# Reworking a minibinder for a DUF465 protein from Microvirga

The target was a DUF465 domain-containing protein from Microvirga, or possibly one domain of it: MSTHVDYQPVQSASGPRRIYSPDLLPHMQSLLAEIADLDCALEKDLQATKNSSYSEAHKSELIQELKRRHRERHTPIAMELAALEKKVAQELQL

The starting design was a 90-residue helical minibinder: SPEERAQRVRAGLGYLLQLAQGFFERDRKGRPLTPEQSEEVARAAEEIGKEVLEEALEAALETGDEEEAMREARNAFAKKLRRALDALVQ

In silico complex, binder last:
Amino acid sequence: MSTHVDYQPVQSASGPRRIYSPDLLPHMQSLLAEIADLDCALEKDLQATKNSSYSEAHKSELIQELKRRHRERHTPIAMELAALEKKVAQELQL
Amino acid sequence: SPEERAQRVRAGLGYLLQLAQGFFERDRKGRPLTPEQSEEVARAAEEIGKEVLEEALEAALETGDEEEAMREARNAFAKKLRRALDALVQ
């Protein structure tokens, strides 16, 4: 009796809508797309800087600034996505 | 064990492919992909997904931080898939 299917019925009918928001997956997809765009942009900018004719000291300063700006934009998005991933794992209860 | 690693890669791949569905529906200007482009993106997503997940499991063994390795894998997956999509349409 205690190992009965009680943990299943609520989640199957009304639970999925309460445990899993209809826009949760699209929100995660949007955040990941933003991360991809930021990472692709950084890669392109880093390559352009490395290929430039600036001095090595100037290149180093530009690279540090590019990485700093990327981190400022990327960290909040990555943290929000990680929080949503944890919420999805909890709703699946596997 | 090799069987357990393969199972974990398959489970992670299912998750990554689910996240990738947003990439399948658009090109750079929001237009739908052609059937040929959609098939190529899906094939690329499966191949890239397997690659980044195998690398993540290896990294997790080296660092002991599986959650961080998996988060880095999902970000790498998205970057590589975005670049594959961009190359496909222009």

The site was a mostly helical surface of the target. It offered a hydrophobic patch formed by Met28, Leu32, Ile35 and Leu81, with the acidic Glu85 on one side and Asp37, Asp39 and Glu43 on the other. The binder faced it with helices 1 and 3.

All structures and effects described here are a model's predictions, plausible but never checked by experiment. Each mutant was built on the best design so far, the current lead, and compared with it.

## Y15I + Q21P + N75S

On binder helix 1, Tyr15 lay against the target's Met28 and hydrogen-bonded to its Glu85, while Gln21 grazed its Gln29. On helix 3, Asn75 touched the target's Ile35.

Of the two designs, the current lead was by far the better predicted binder. The mutant had no reliable placement on the target. Losing the tyrosine or putting proline into a helix could each have hurt, but the effects could not be separated.

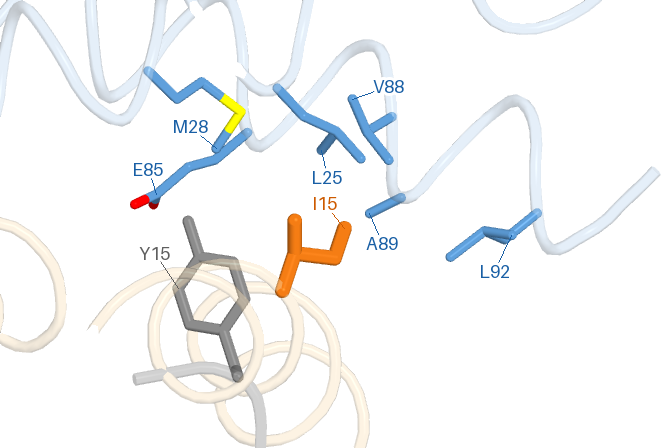
Y15I near the target's Met28 and Glu85, with the old side chain in gray, the new one in orange and target residues in blue. Each close-up shows one of several predicted models, with close polar atoms joined by dashes; a bond that most other predictions lack is treated as absent in the text.

## K79E

Lys79, on binder helix 3, rested against the target's Asp39. The replacement reversed its charge.

The mutant's predicted affinity came out far behind the current lead's. Glu79 still touched Asp39, bringing negative charges together, and the binder's Arg83 lost its salt bridge to the target's Glu43. Repulsion from this acidic stretch was the likely cause.

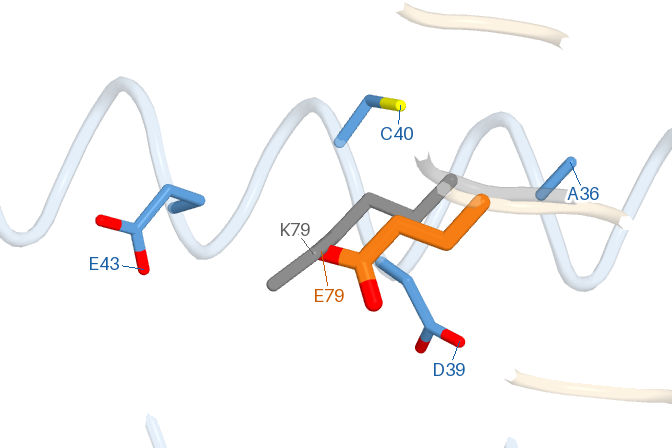
K79E with the target's Ala36, Asp39, Cys40 and Glu43.

## A42R

Ala42 sat on binder helix 2 and had no lasting contact with the target.

With A42R, the modelled complex seemed more tightly bound, and this mutant became the current lead. Arg42 did not settle against the target either, so the contacts offered no explanation for the gain.

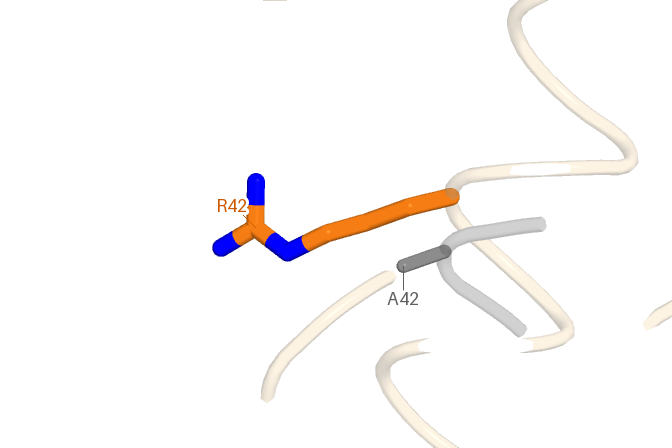
A42R, with no target residue close enough to draw.

## R28S + A78V + R83P

In the current lead, the binder's loop residue Arg28 formed a salt bridge with the target's Asp37. On helix 3, Ala78 nestled against the target's Leu32 and Ala36, and Arg83 paired with its Glu43.

This mutant's computed binding was much weaker than the current lead's, and its position on the target was uncertain. It gave up salt-bridging arginines, added bulk at a close contact and placed proline in a helix. Any of these might have contributed.

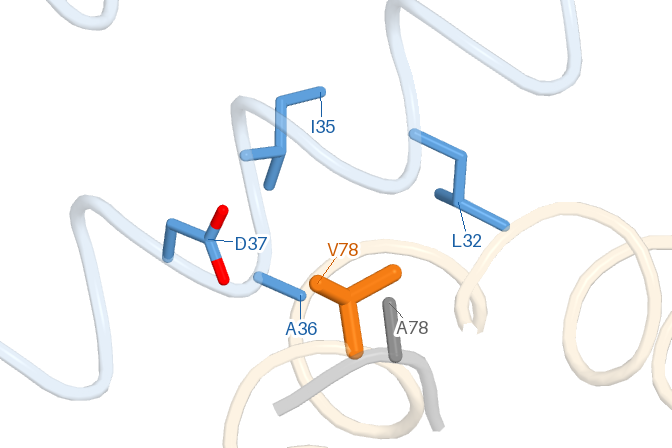
A78V, laid onto the earlier design's pose, with the target's Leu32, Ile35, Ala36 and Asp37.

## Q18M

Gln18, on binder helix 1, made a hydrogen bond to the target's Gln29 that involved the backbone.

With Q18M in place, the binder roughly matched the current lead in predicted binding, and the replacement was not kept. Met18 preserved the hydrogen bond and reached the target's Tyr7 and Leu25. The bond apparently did not need glutamine, and the added packing brought no clear benefit.

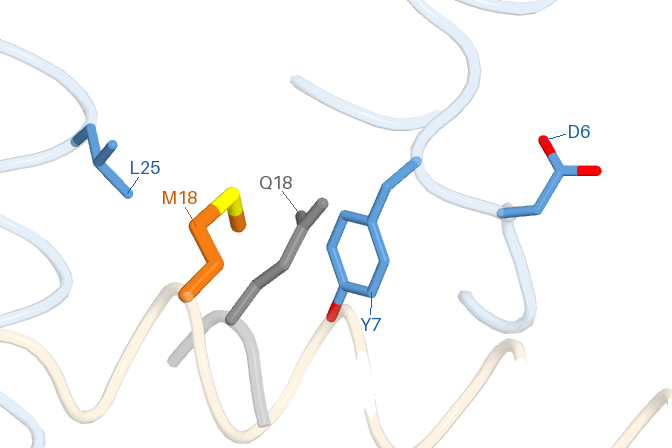
Q18M with the target's Asp6, Tyr7 and Leu25.

## N75D + K79M + R83Q

These replacements ran along binder helix 3, where Asn75 touched the target's Ile35, Lys79 its Asp39 and Arg83 its Glu43.

Between this mutant and the current lead, the lead was expected to bind better. Asp75 brought a negative charge near the target's Asp39, Met79 still lay against that aspartate, and Gln83 only brushed Cys40 and Glu43. Making the helix more negative probably suited this surface poorly, though no single replacement could be blamed.

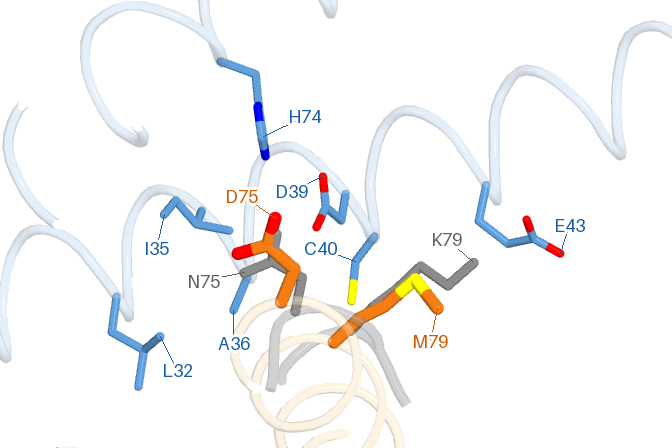
K79M and N75D with target residues including Ile35, Asp39 and Glu43.

## Y15L + R28M + A78D

The binder's Tyr15 contacted the target's Met28 and Glu85, Arg28 paired with its Asp37, and Ala78 sat against its Leu32 and Ala36.

Set against the current lead, predicted affinity fell far behind, and no dependable binding arrangement emerged. Leucine and methionine could not supply the original polar bonds, and aspartate would be costly to bury against a hydrophobic surface. Which mattered most remained unclear.

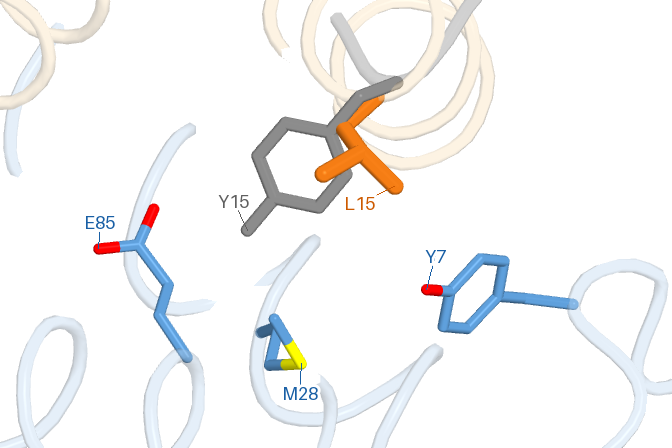
Y15L, laid onto the earlier design's pose, with the target's Tyr7, Met28 and Glu85.

## L19Y

Leu19, on binder helix 1, fitted against the target's Met28 and Leu32 in the hydrophobic patch.

With L19Y, the predicted complex seemed far more loosely bound than the current lead's. Tyr19 kept those contacts, reached the target's Leu81 and hydrogen-bonded to its Glu85. However, the binder's Tyr15 stopped packing against Glu85, and its Ala78 lost touch with the target's Ala36. The larger ring probably disturbed the surrounding fit, which outweighed its own new contacts.

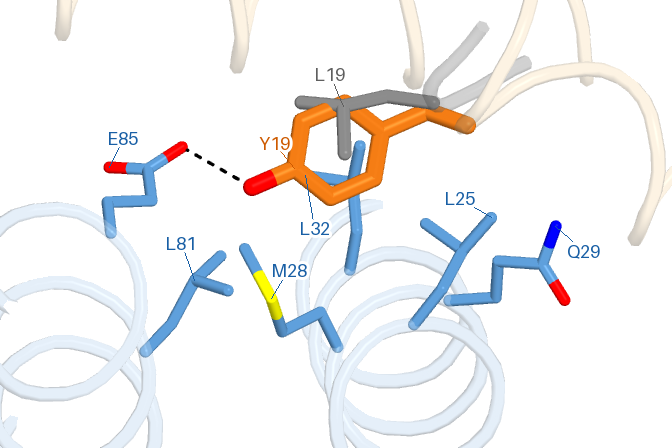
L19Y with target residues including Met28, Leu32, Leu81 and Glu85.

## F23Y + E25W + R74M

On binder helix 1, Phe23 covered the target's Ala33 and Ala36, while Glu25 had no regular partner. On helix 3, Arg74 lay along the target's Leu81 and formed a salt bridge with its Glu85.

Modelled binding was much weaker for this mutant than for the current lead, with no trustworthy pose. Methionine could mimic arginine's hydrocarbon stem but not its charge, making the salt bridge one suspect among the simultaneous changes.

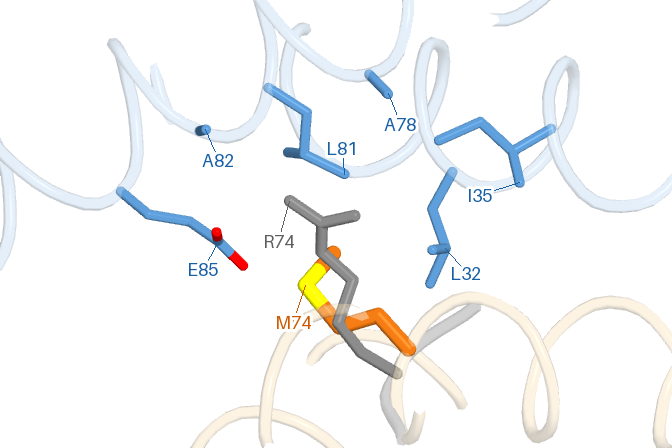
R74M, laid onto the earlier design's pose, with target residues including Leu81 and Glu85.

## F23H + R28P + N75Q

The binder's Phe23 met the target's Ala33 and Ala36, Arg28 bridged to its Asp37, and Asn75 touched its Ile35.

Carrying these replacements, the binder was predicted to fall well short of the current lead, and its pose shifted. His23 moved to the target's Gln29, Pro28 had no stable contact, and Gln75 stayed on Ile35. The binder's Arg74 traded packing on Leu81 for packing on Glu85, and its Ala78 left Ala36. Losing both hydrophobic cover and a salt bridge may have let the binder slide.

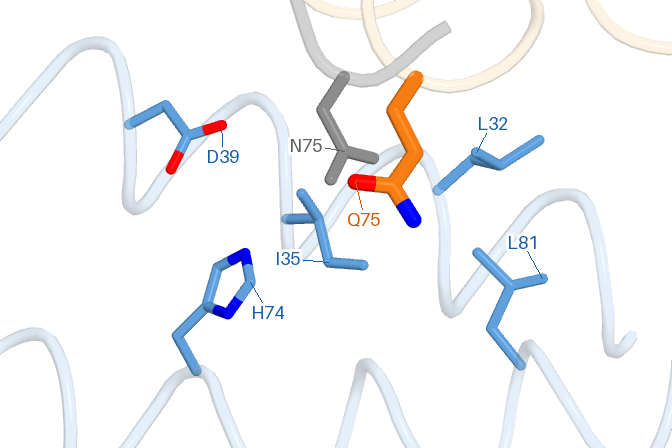
N75Q with target residues including Ile35, Asp39 and His74.

## Y15F

The binder's Tyr15 packed against the target's Met28 and Glu85 and hydrogen-bonded to the latter. Phenylalanine kept the ring and removed only the hydroxyl.

Of the pair, the current lead was the better predicted binder by a wide margin, and the mutant could not be placed with confidence. This suggested that the hydroxyl's bond to Glu85 was important, which also fitted the mutants carrying isoleucine or leucine here.

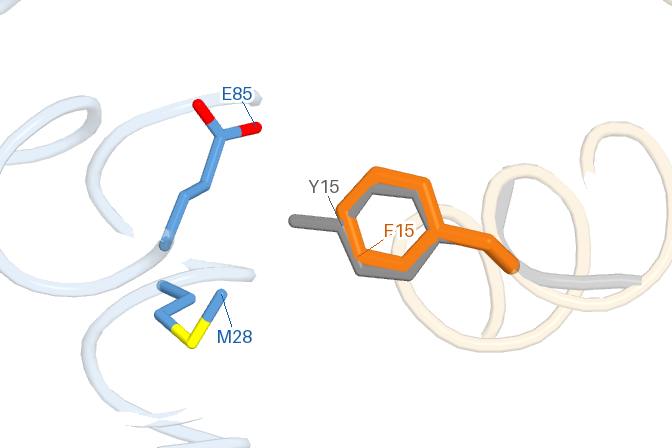
Y15F, laid onto the earlier design's pose, with the target's Met28 and Glu85.

## E25V + R82H + R83N

The binder's Glu25 had no consistent target contact. On helix 3, Arg82 paired with the target's Asp37 and touched its Cys40, while Arg83 paired with its Glu43.

Computed affinity came out far below the current lead's, and the binding geometry was unresolved. Histidine and asparagine are shorter than arginine and largely uncharged, so weaker pairing with the acidic stretch was plausible, although valine may also have contributed.

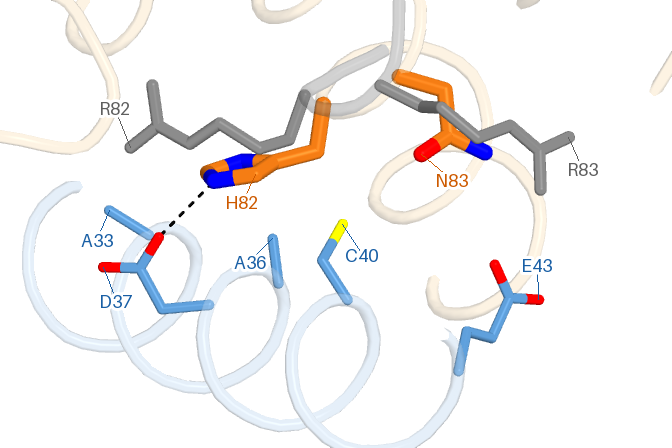
R82H and R83N with target residues including Asp37, Cys40 and Glu43.

## Q18F

This replacement put an aromatic ring at the binder's Gln18, which had the backbone hydrogen bond with the target's Gln29.

With Q18F, the modelled complex seemed looser than the current lead's. Phe18 kept the bond and touched the target's Leu25, so no lost contact explained the drop. A rigid ring may have been harder to accommodate than flexible methionine.

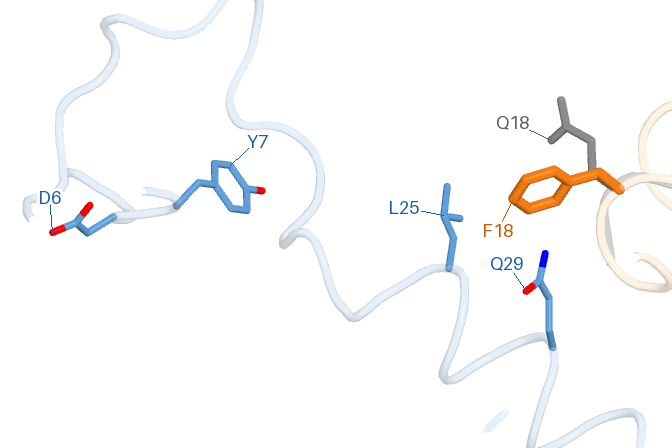
Q18F with the target's Asp6, Tyr7, Leu25 and Gln29.

## Q18L

Here the binder's Gln18, partner to the target's Gln29, became leucine.

Predicted binding was about on par with that of the current lead, which stayed in place. Leu18 retained the backbone hydrogen bond and packed against the target's Leu25. As with methionine, a medium-sized hydrophobic side chain seemed acceptable without being an advantage.

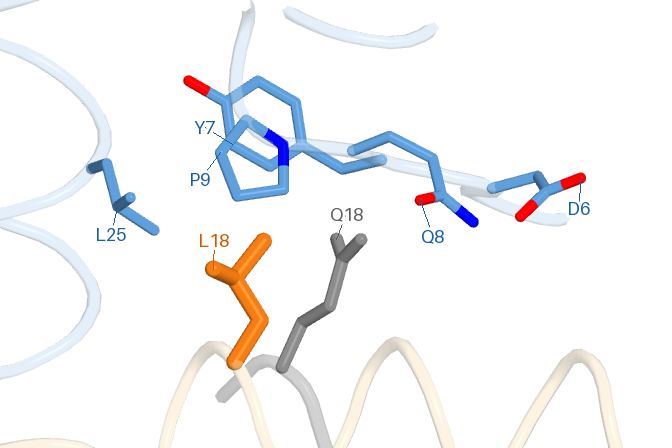
Q18L with target residues including Tyr7, Pro9 and Leu25.

## E25W

Glu25, on binder helix 1, had no persistent contact with the target. This time tryptophan was introduced alone.

With E25W in place, the binder underperformed the current lead in predicted binding. Trp25 found no steady partner either, leaving the decline unexplained by interface contacts.

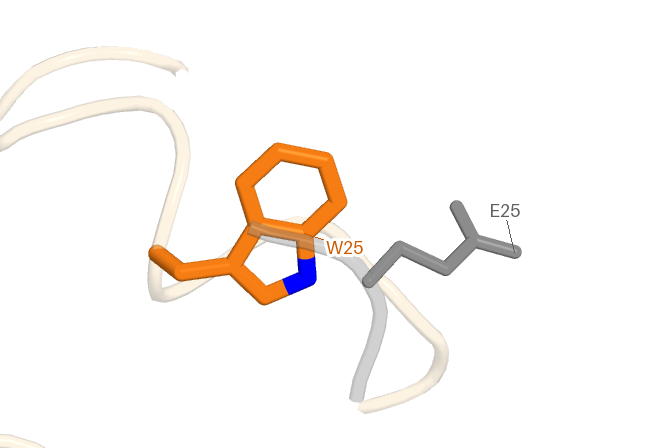
E25W, with the old binder laid onto the new pose and no target residue close enough to draw.

## Y15F + Q18E + A78N

The binder's Tyr15 engaged the target's Met28 and Glu85, Gln18 its Gln29, and Ala78 its Leu32 and Ala36.

The current lead was expected to bind far better than this mutant, for which no convincing pose was found. Y15F alone had already produced a similar result, so little could be learned about Glu18 or Asn78 beyond their failure to compensate.

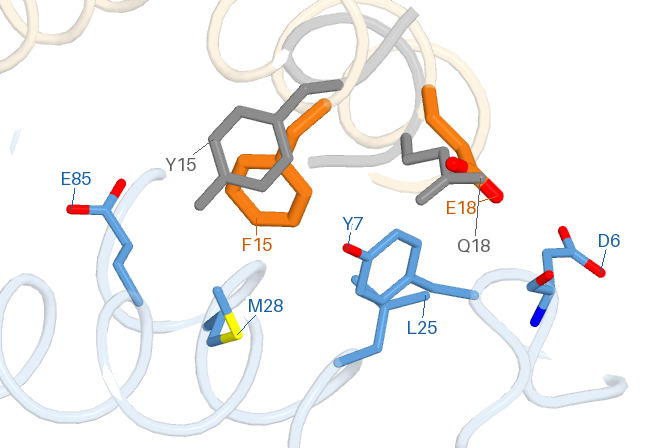
Y15F and Q18E, laid onto the earlier design's pose, with target residues including Leu25, Met28 and Glu85.

## R74D

The binder's Arg74 stretched along the target's Leu81 and made a salt bridge with its Glu85.

The mutant's predicted affinity trailed the current lead's by a long way, and its placement was unreliable. Aspartate is too short to offer the same packing and would likely repel Glu85. A need for a long, positive side chain also fitted the earlier mutant containing R74M.

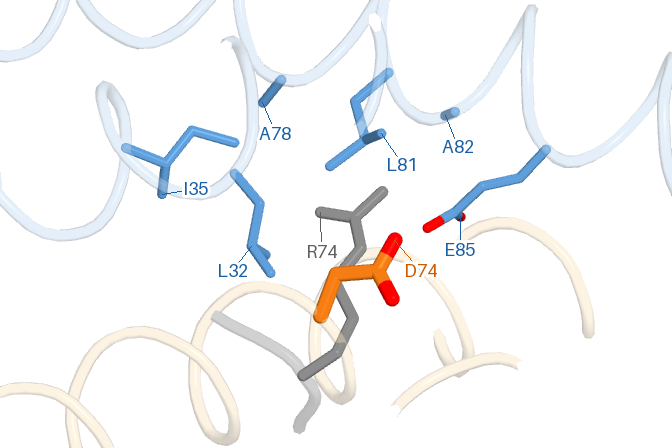
R74D with target residues including Leu32, Leu81 and Glu85.

## G22P + K80R + R83Q

Neither Gly22 on binder helix 1 nor Lys80 on helix 3 had a lasting target contact. Arg83 formed a salt bridge with the target's Glu43.

With these replacements, the modelled complex seemed more tightly bound, and the mutant became the current lead. Pro22 packed against the target's Gln29, Arg80 remained without a steady partner, and Gln83 hydrogen-bonded to Glu43. The binder's Lys79 also formed a salt bridge with Glu43 in this design, perhaps explaining why Gln83 fared better here than alongside Asp75 and Met79. No replacement could be credited individually.

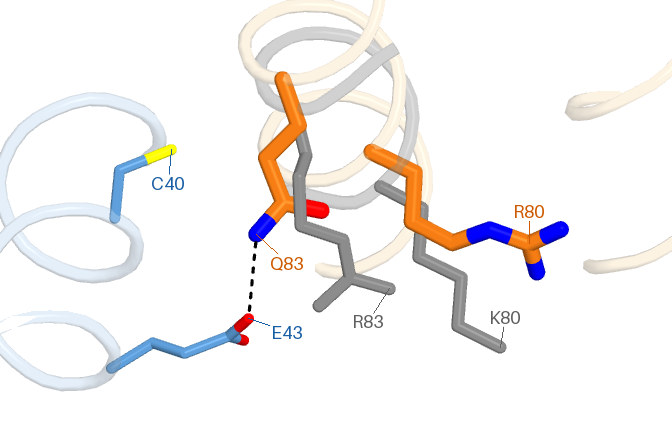
R83Q and K80R with the target's Cys40 and Glu43.

## F23Q

The binder's Phe23 lay over the target's Ala33 and Ala36. The replacement exchanged its ring for a polar amide.

This mutant's computed binding was weaker than the current lead's. Gln23 made no stable target contact, and the binder's Tyr15 lost its packing against the target's Met28. The hydrophobic ring probably helped to seat helix 1 by covering those small alanines.

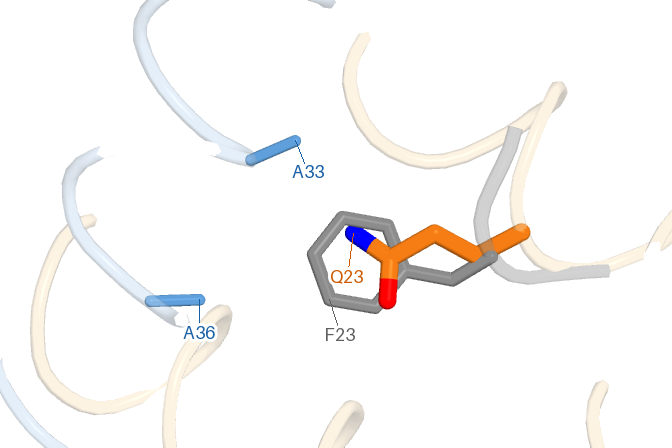
F23Q with the target's Ala33 and Ala36.

## The final design

The best design carried A42R together with G22P + K80R + R83Q. It was predicted to bind far better than the starting design, with a confidently modelled interface.

Its sequence was: SPEERAQRVRAGLGYLLQLAQPFFERDRKGRPLTPEQSEEVRRAAEEIGKEVLEEALEAALETGDEEEAMREARNAFAKRLRQALDALVQ

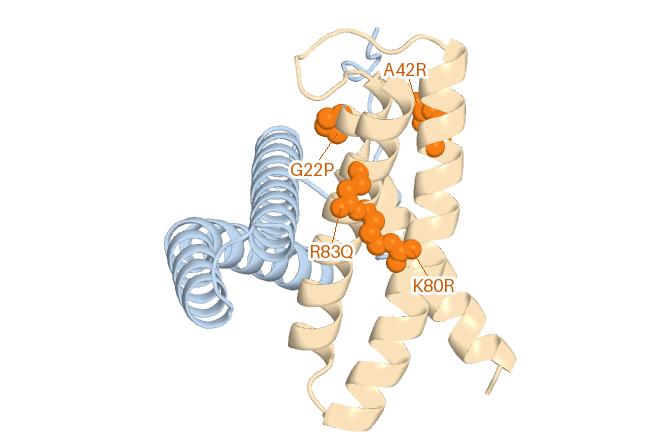
The whole final complex, with the target in pale blue, the binder in pale orange and side chains that differ from the start as orange spheres.

## What this target wants from a binder

Around the target's Glu85 and Leu81, the predictions favored tyrosine at binder position 15, hydroxyl included, and a long, positive arginine at 74. Over the hydrophobic patch they favored leucine at 19 rather than a bulkier tyrosine, and phenylalanine at 23 rather than a polar side chain. Small Ala78 and neutral Asn75 also stayed, though they were only ever replaced in combinations.

Along the target's acidic stretch, the predictions favored positive or neutral polar partners. Binder Lys79 faced Asp39 and Glu43, and glutamine could serve at 83 in the final combination. Arg28 and Arg82 paired with the target's Asp37, although neither was tested alone. Binder position 18 accepted glutamine, methionine or leucine. Pro22, Arg42 and Arg80 belonged to the favored design, but their roles were uncertain.

The predictions argued against acidic residues at binder positions 74 and 79, and against introducing large rings at 18, 19 or 25. Extra contacts did not reliably improve modelled binding, especially when they disturbed the fit of neighboring residues.